# A minibinder against a MobA-like NTP transferase domain

The starting design is a 65-residue minibinder that lays a strand alongside an exposed strand of its target and rests its third helix on the neighbouring surface. The target is a MobA-like NTP transferase domain-containing protein from Portibacter.

Target sequence: MVSGILLAAGNSTRMGDANKLLLPIKGEPLFVKMVRAMEHSNLDELIVVLGHDYKQMIPHCNSNALKLAINGNHLEGQTSSIKAGMQLINPSSNAVMICLADMPLITSDHLNKLLTVSNHQNIFRPMHNGRPGNPTIFPKSLFNELLDCKNPNGCKEVINTNADLLKIYDTEDPAYFSDMDTPEEYSKFAS

Starting design: MSEELRELLEELKKYNGNEEYLEEQKEQIKGMDDEEAVEALKFIIEYLKKAKKMGRKIYVYINFN

Here is the predicted structure of the unmutated complex.
């Protein structure tokens, strides 16, 4: 059993004060594309972590089965959102995939390729020419470290402390490395 | 804690069937403004009512500062 956590509690990039995760990409909010990719993937559980804008985002979370975490501590960094999601993981889960909501090119096939190479014992991360990508899969042996991580920059401390468990999924596919942070990027993805 | 907030927490139990998580919800809400908590719980309960009518299995955990 592999659980998926979508981190959708992040601060918006300023575009007239709109939350970038709510910006439409081909008729759907950006974060919904990742919800759909995760829903149609081989993930056994879907957990969505929302923040300040949960009222605007919850109506789009219309999956047949999911868990929602509303994280009031989201301003303390990515680590608080990971903790909020980890608290909802099914006790039978053997691994967790941590997904970011600002990656519009990720599909269920991208998630499934990473799941297929995973083994529930190692950390699996996309990488190309030293550039790390997302999402990242963490084994159950590291769940307590994810719950107790004190570094505000999310999973990086857990990965660095457990470098001996890291296995690279070497791929050139831009989907694993492309996030949306600027109006120019939005213009490209929305067209 | 206001009586309205207490009533909304009891109603949340009808839609979030995990008693352990509900007790954690109560602890998380104690430190926040009652009006803000009431507003949030009303919104979430309405969402859960709609989801249940549509046959969806939705579980909500709330962590307010």
């Amino acid at each position: 059993m592999v659980s998926g956590i979508l981190l959708a509690a992040g601060n918006s990039t300023r575009m007239g004060d709109a939350n970038k995760l709510l910006l439409p990409i081909k008729g759907e909010p950006l974060f919904v594309k990742m919800v759909r990719a995760m829903e149609h993937s081989n993930l056994d559980e879907l957990i969505v972590v929302l923040g300040h804008d949960y009222k605007q985002m919850i109506p789009h979370c219309n999956s047949n089965a999911l868990k929602l975490a509303i994280n009031g501590n989201h301003l303390e960094g990515q680590t608080s959102s990971i903790k909020a999601g980890m608290q909802l993981i099914n006790p039978s889960s053997n691994a967790v995939m941590i997904c970011l909501a600002d990656m519009p090119l990720i599909t269920s096939d991208h998630l499934n390729k990473l799941l297929t190479v995973s083994n529930h014992q190692n950390i699996f991360r996309p990488m190309h020419n030293g550039r790390p990508g997302n999402p990242t899969i963490f084994p159950k042996s590291l769940f307590n470290e994810l719950l107790d991580c004190k570094n505000p920059n999310g999973c990086k401390e857990v990965i660095n402390t457990n470098a001996d468990l890291l296995k690279i999924y070497d791929t050139e596919d831009p989907a694993y490395f492309s996030d949306m942070d600027t109006p120019e990027e939005y213009s490209k993805f929305a067209s | 804690m206001s009586e309205e907030l207490r009533e909304l927490l009891e109603e949340l139990k009808k839609y979030n069937g995990n008693e352990e998580y509900l007790e954690e919800q109560k602890e998380q809400i104690k430190g926040m403004d009652d009006e803000e908590a009431v507003e949030a719980l009303k919104f979430i309960i309405e969402y859960l009512k709609k989801a249940k009518k549509m046959g969806r299995k939705i579980y909500v955990y709330i962590n307010f500062n």

Binder residues Lys57, Tyr59, Tyr61 and Asn63 form backbone hydrogen bonds along the target from Asn64 to Gly72. On the binder's helix, Glu39 makes a salt bridge with target Lys55, while Phe43, Ile44 and Tyr47 supply packing.

Every structure and binding outcome here comes from computation, not experiment. Each candidate is made from, and compared with, the best design so far, called the parent.

## The paired strand and the tail

What happens on changing binder lysine 57 to asparagine, at the start of the strand?

The mutation is predicted to be neutral, so the parent stays. Either residue touches target Ala65 and pairs with target Asn64 and Leu66 through backbone atoms, which need no particular side chain.

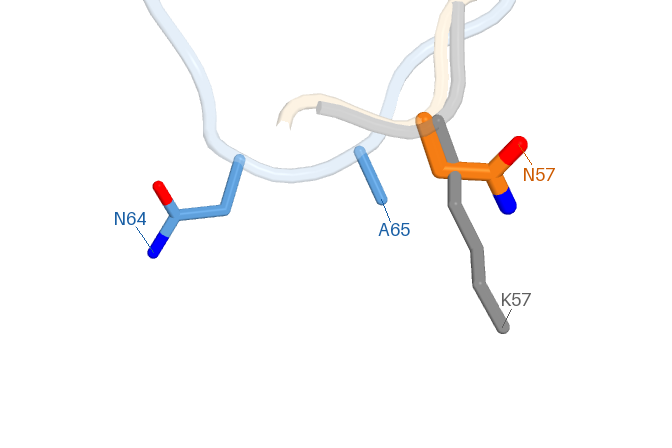
Lysine 57 to asparagine, with the old side chain gray, the new one orange, and target Asn64 and Ala65 blue. Each close-up shows one of several predicted models, with close polar atoms joined by dashes; a bond that most other predictions lack is treated as absent in the text.

Further along the strand, how does tyrosine 59 to isoleucine fare?

Predicted binding hardly changes, and tyrosine is retained. Isoleucine preserves the backbone pairing and the contact with target Lys67, suggesting that the ring is dispensable, although binder Val60 loses touch with target Ile70.

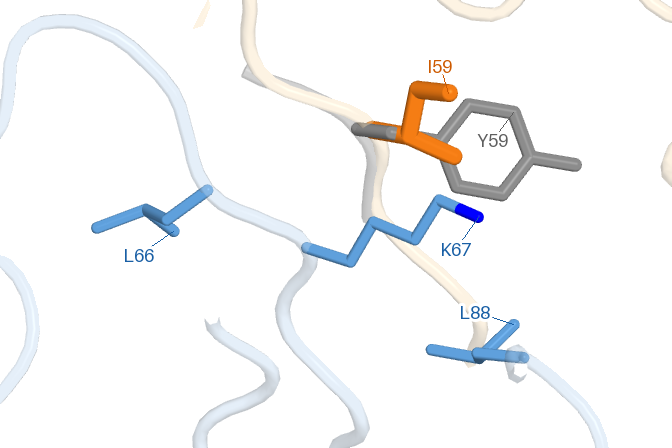
Tyrosine 59 to isoleucine, beside target Leu66, Lys67 and Leu88.

What does phenylalanine 64 to histidine do in the binder's tail?

This candidate is predicted to bind more tightly and becomes the parent. Phenylalanine lies against target Ile70, whereas the more polar histidine makes a backbone hydrogen bond to target Asn73. New packing of binder Glu39 against target Lys55, and binder Asn63 against target Ala84, may also help.

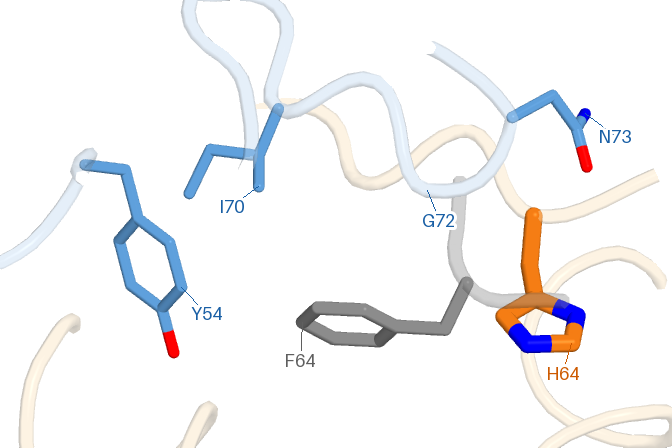
Phenylalanine 64 to histidine, with target Tyr54, Ile70, Gly72 and Asn73.

Back on the strand, what follows from isoleucine 58 to serine?

The modelled interaction gets weaker, and the parent stands. Isoleucine rests on target Leu66, while the small, polar serine only grazes it and target Ser63. Lost hydrophobic packing is the likely cost.

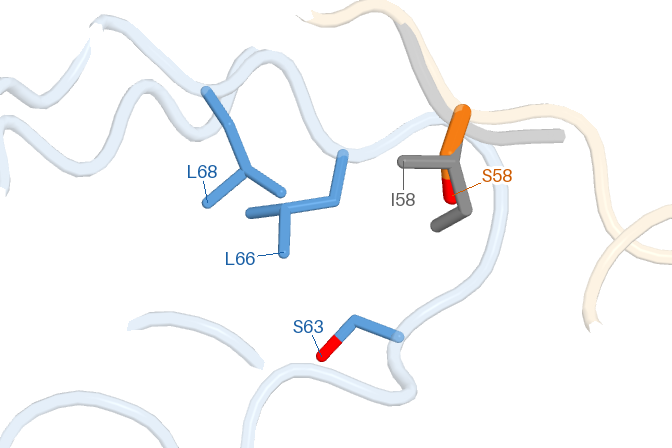
Isoleucine 58 to serine, near target Ser63, Leu66 and Leu68.

How does asparagine 63 to isoleucine affect the strand's far end?

The modelled interaction is about as strong, so asparagine stays. Backbone pairing and contact with target Ala84 survive. A hydrogen bond to target Gln87 gives way to packing against it, apparently an even trade.

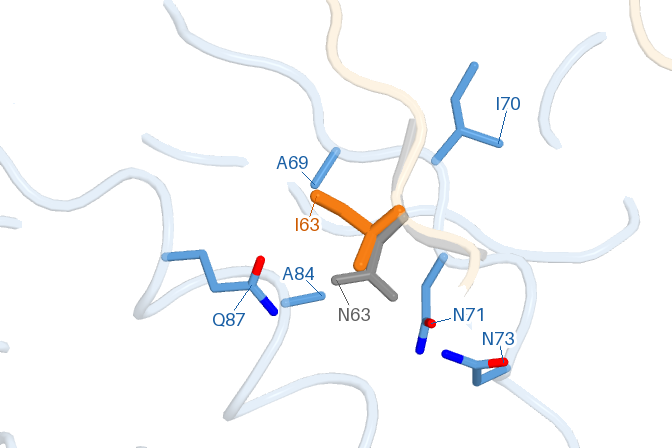
Asparagine 63 to isoleucine, with target Ile70, Ala84 and Gln87.

What comes of combining isoleucine 58 to threonine with valine 60 to alanine, both on the strand?

The pair is predicted to be strongly deleterious and is dropped. Threonine hydrogen-bonds to the backbone of target Leu66 instead of packing against it. Alanine keeps valine's contact with target Leu68 but cannot reach target Ile70. Both mutations remove hydrophobic surface, though their shares of the loss cannot be separated.

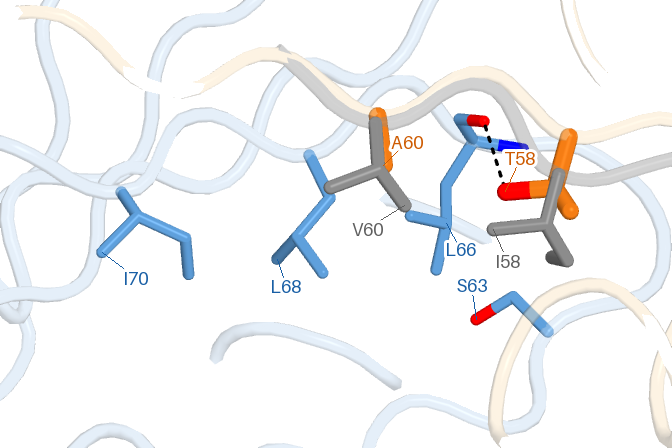
Isoleucine 58 to threonine and valine 60 to alanine, facing target Ser63, Leu66, Leu68 and Ile70.

## The helix and strand faces

What is the effect of phenylalanine 43 to valine in the third helix, together with isoleucine 62 to leucine in the strand?

The modelled interaction gets stronger, and both mutations enter the parent. Valine retains contact with target Tyr54 and Lys55 but gives up target Ile58. Leucine settles against target Ile70, which isoleucine only brushes. That closer hydrophobic fit may explain the gain, but neither mutation is tested alone.

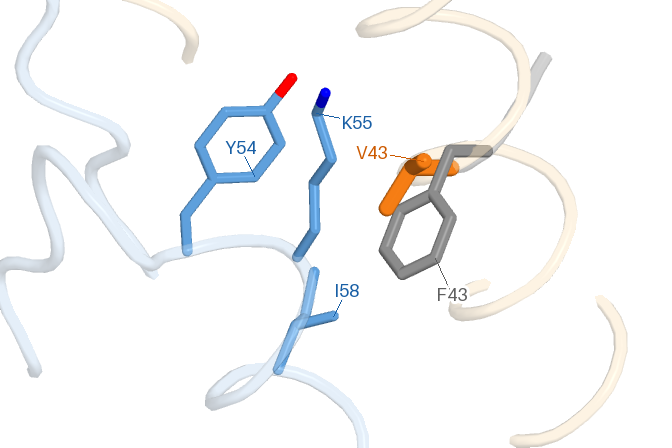
Phenylalanine 43 to valine, against target Tyr54, Lys55 and Ile58.

How does the strand respond to valine 60 to leucine?

The candidate is predicted to bind far more weakly, so valine remains. In this parent valine touches only target Leu68, and leucine also reaches target Ile70. However, binder Val43 loses target Tyr54, and binder His64 loses its bond to target Asn73. The extra bulk plausibly displaces neighbouring parts of the interface.

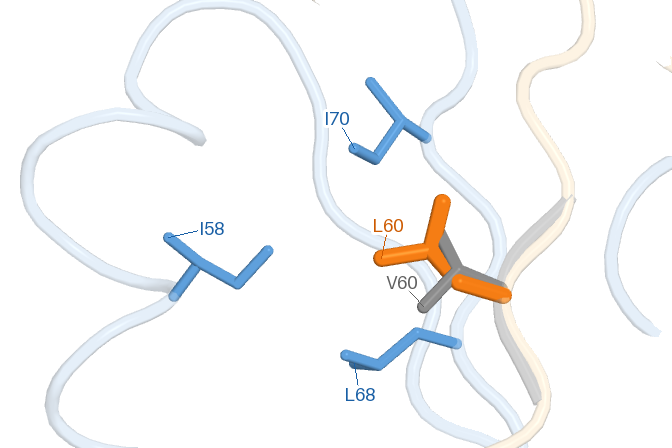
Valine 60 to leucine, among target Ile58, Leu68 and Ile70.

What about lysine 30 to alanine in the second helix, with asparagine 63 to isoleucine?

Together they are predicted to be deleterious, and neither is kept. Binder position 30 has no lasting target contact either way. Isoleucine gives up the hydrogen bond to target Gln87, this time without packing against it, and the tail's bond to target Asn73 disappears. Since this isoleucine is neutral in an earlier parent, either the alanine or the changed surroundings could be responsible.

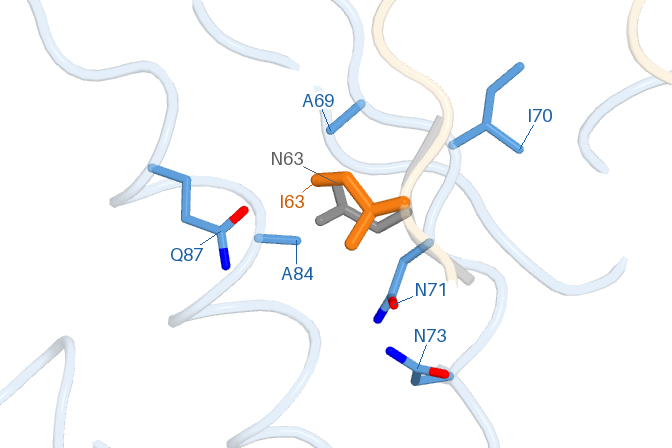
Asparagine 63 to isoleucine, near target Asn73, Ala84 and Gln87.

What does isoleucine 58 to serine do in the current parent?

Predicted binding again weakens, and the mutation is discarded. Serine now hydrogen-bonds to the backbone of target Leu66, which apparently cannot replace isoleucine's packing. As before, the backbone pairing of binder Lys57 shifts from target Asn64 to Ala65.

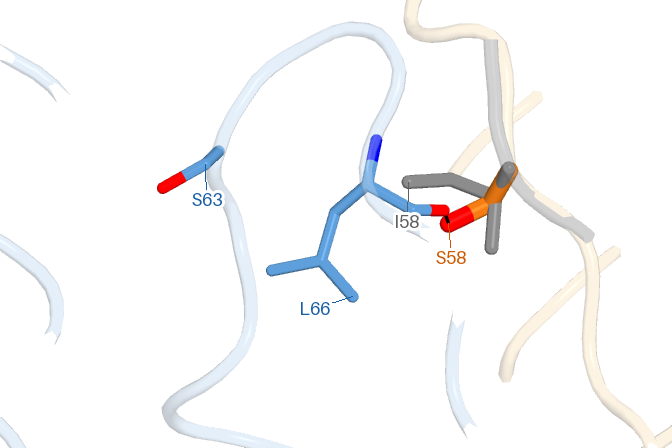
Isoleucine 58 to serine, beside target Ser63 and Leu66.

How do lysine 50 to arginine in the third helix and tyrosine 59 to threonine in the strand fare together?

They are predicted to be neutral, leaving the parent unchanged. Neither residue at binder position 50 steadily engages the target. Threonine keeps the backbone pairing but sheds tyrosine's packing against target Lys67 and Leu88. The tail's bond to target Asn73 also goes. These losses may be minor, or offset by a new hydrogen bond from binder Arg56 to target Asn62.

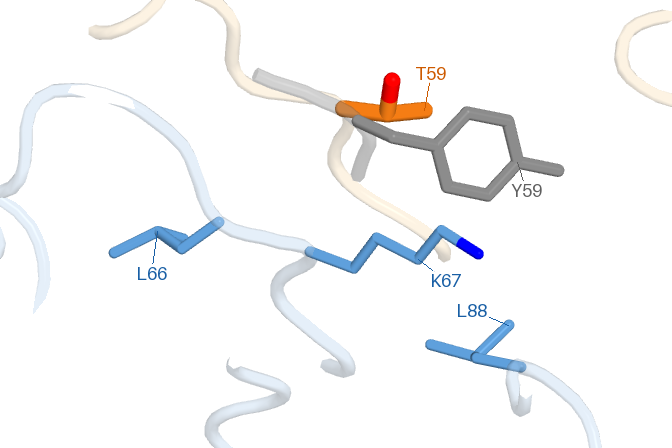
Tyrosine 59 to threonine, with target Leu66, Lys67 and Leu88.

## The target's loop and adjoining strand

What results from glutamate 19 to lysine in the second helix, plus tyrosine 47 to phenylalanine in the third?

This candidate is predicted to bind more weakly and is set aside. Binder position 19 makes no stable target contact before or after. Phenylalanine keeps the ring's packing and adds target Pro59, but lacks the hydroxyl that bonds to the backbone of target Cys61. That bond is a plausible cause, though the mutations are not separated and contacts with target Leu88 and Asn73 also vanish.

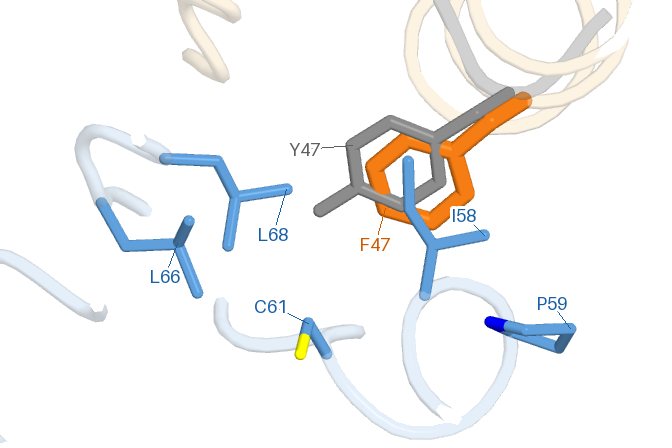
Tyrosine 47 to phenylalanine, with target Ile58, Pro59, Cys61 and Leu68.

What if arginine 56 to lysine, in the loop before the binder's strand, accompanies valine 60 to leucine?

The modelled interaction gets much weaker, and the parent is retained. Lysine reproduces arginine's contacts with target Asn62, Ser63 and Asn64. Leucine again adds target Ile70 while the bond to target Asn73 breaks, and its similar result alone makes it the likely cause.

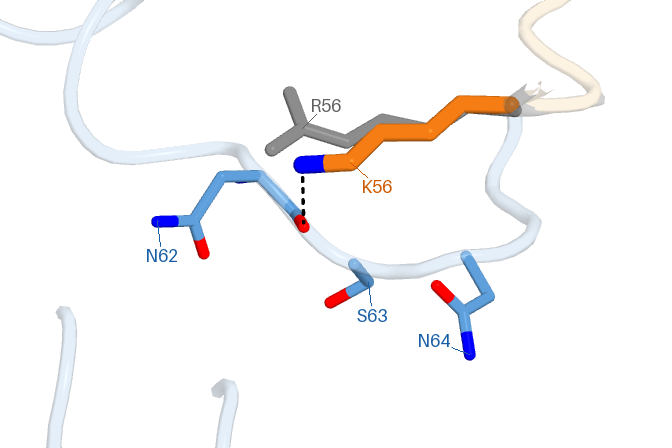
Arginine 56 to lysine, beside target Asn62, Ser63 and Asn64.

How does lysine 57 to asparagine behave in this parent?

Predicted binding is again about level, and lysine stays. Backbone pairing and contact with target Ala65 persist. Binder Tyr59 loses target Leu88 at no evident cost.

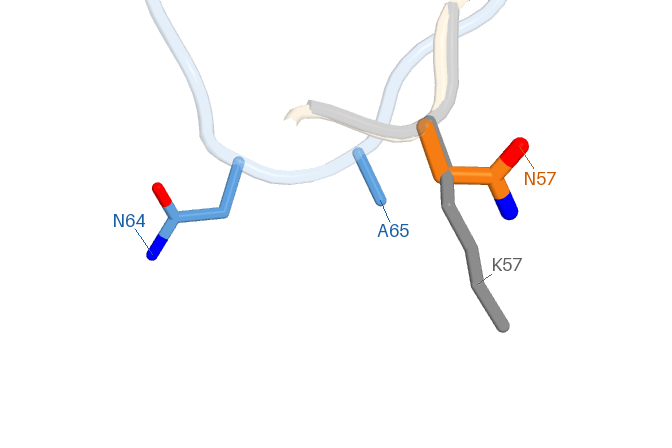
Lysine 57 to asparagine, next to target Asn64 and Ala65.

One position along, what happens with isoleucine 58 to lysine?

The mutation is predicted to be highly deleterious and is not adopted. Packing against target Leu66 is replaced by a hydrogen bond to the backbone of target Ser63, while binder Arg56 and Lys57 lose contacts with the target's loop. A long, charged side chain seems poorly suited to this hydrophobic site.

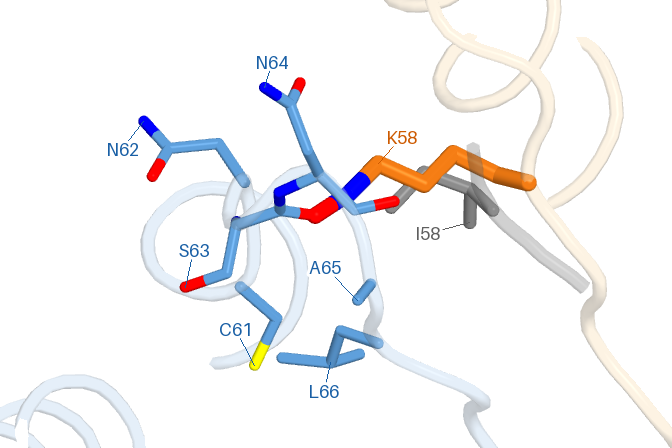
Isoleucine 58 to lysine, along target Cys61 through Leu66.

What is the outcome of asparagine 18 to aspartate, in a binder loop, with valine 60 to leucine?

The candidate is predicted to bind far more weakly and is rejected. In the parent, Asn18 has no persistent target contact and Val60 touches target Leu68. The candidate cannot be placed reliably on the target, so contacts offer no explanation, though the result matches the others with Leu60.

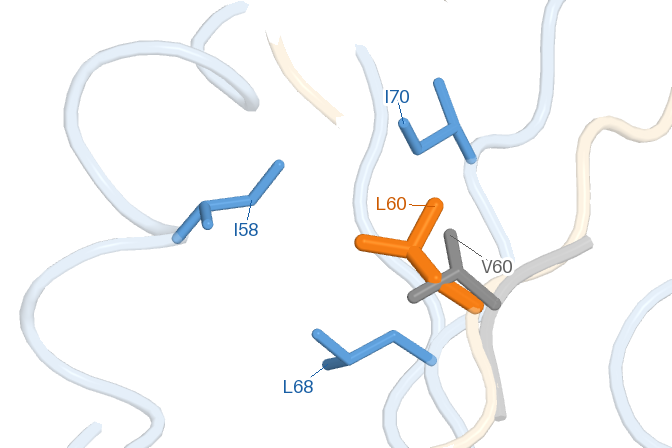
Valine 60 to leucine, with target Ile58, Leu68 and Ile70.

## The whole interface

The best design carries phenylalanine 43 to valine, isoleucine 62 to leucine and phenylalanine 64 to histidine. It is predicted to bind far more tightly than the start, with a confidently modelled interface.

Final sequence: MSEELRELLEELKKYNGNEEYLEEQKEQIKGMDDEEAVEALKVIIEYLKKAKKMGRKIYVYLNHN

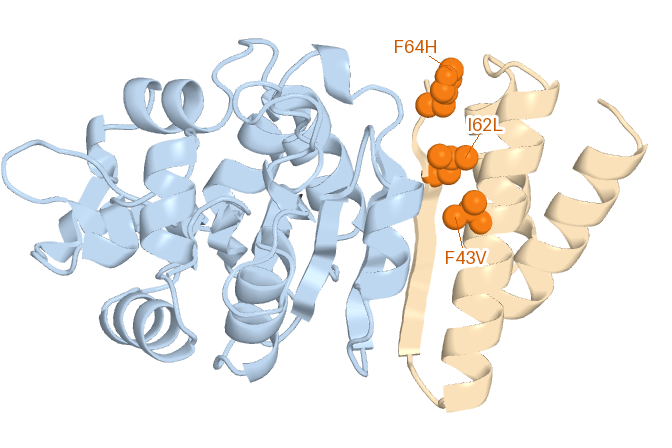
The final complex, with the target pale blue, the binder pale orange and side chains that differ from the start as orange spheres.

The predictions favor a binder strand that pairs with the target through the backbone at positions 57, 59, 61 and 63. Positions 57 and 59 tolerate the replacements tried, while asparagine is the safer choice at 63. The hydrophobic positions between them appear more demanding: isoleucine at 58 against target Leu66, and valine at 60 against target Leu68. Leucine at 62, covering target Ile70, is favored in combination with valine at 43.

Around the strand, the favored binder has histidine at 64 near target Asn73 and tyrosine at 47 bonded to target Cys61, and it retains the salt bridge from Glu39 to target Lys55. The predictions argue against polar or charged side chains at binder position 58 and against leucine at 60, and they give reason for caution about shrinking Val60 or removing the hydroxyl of Tyr47.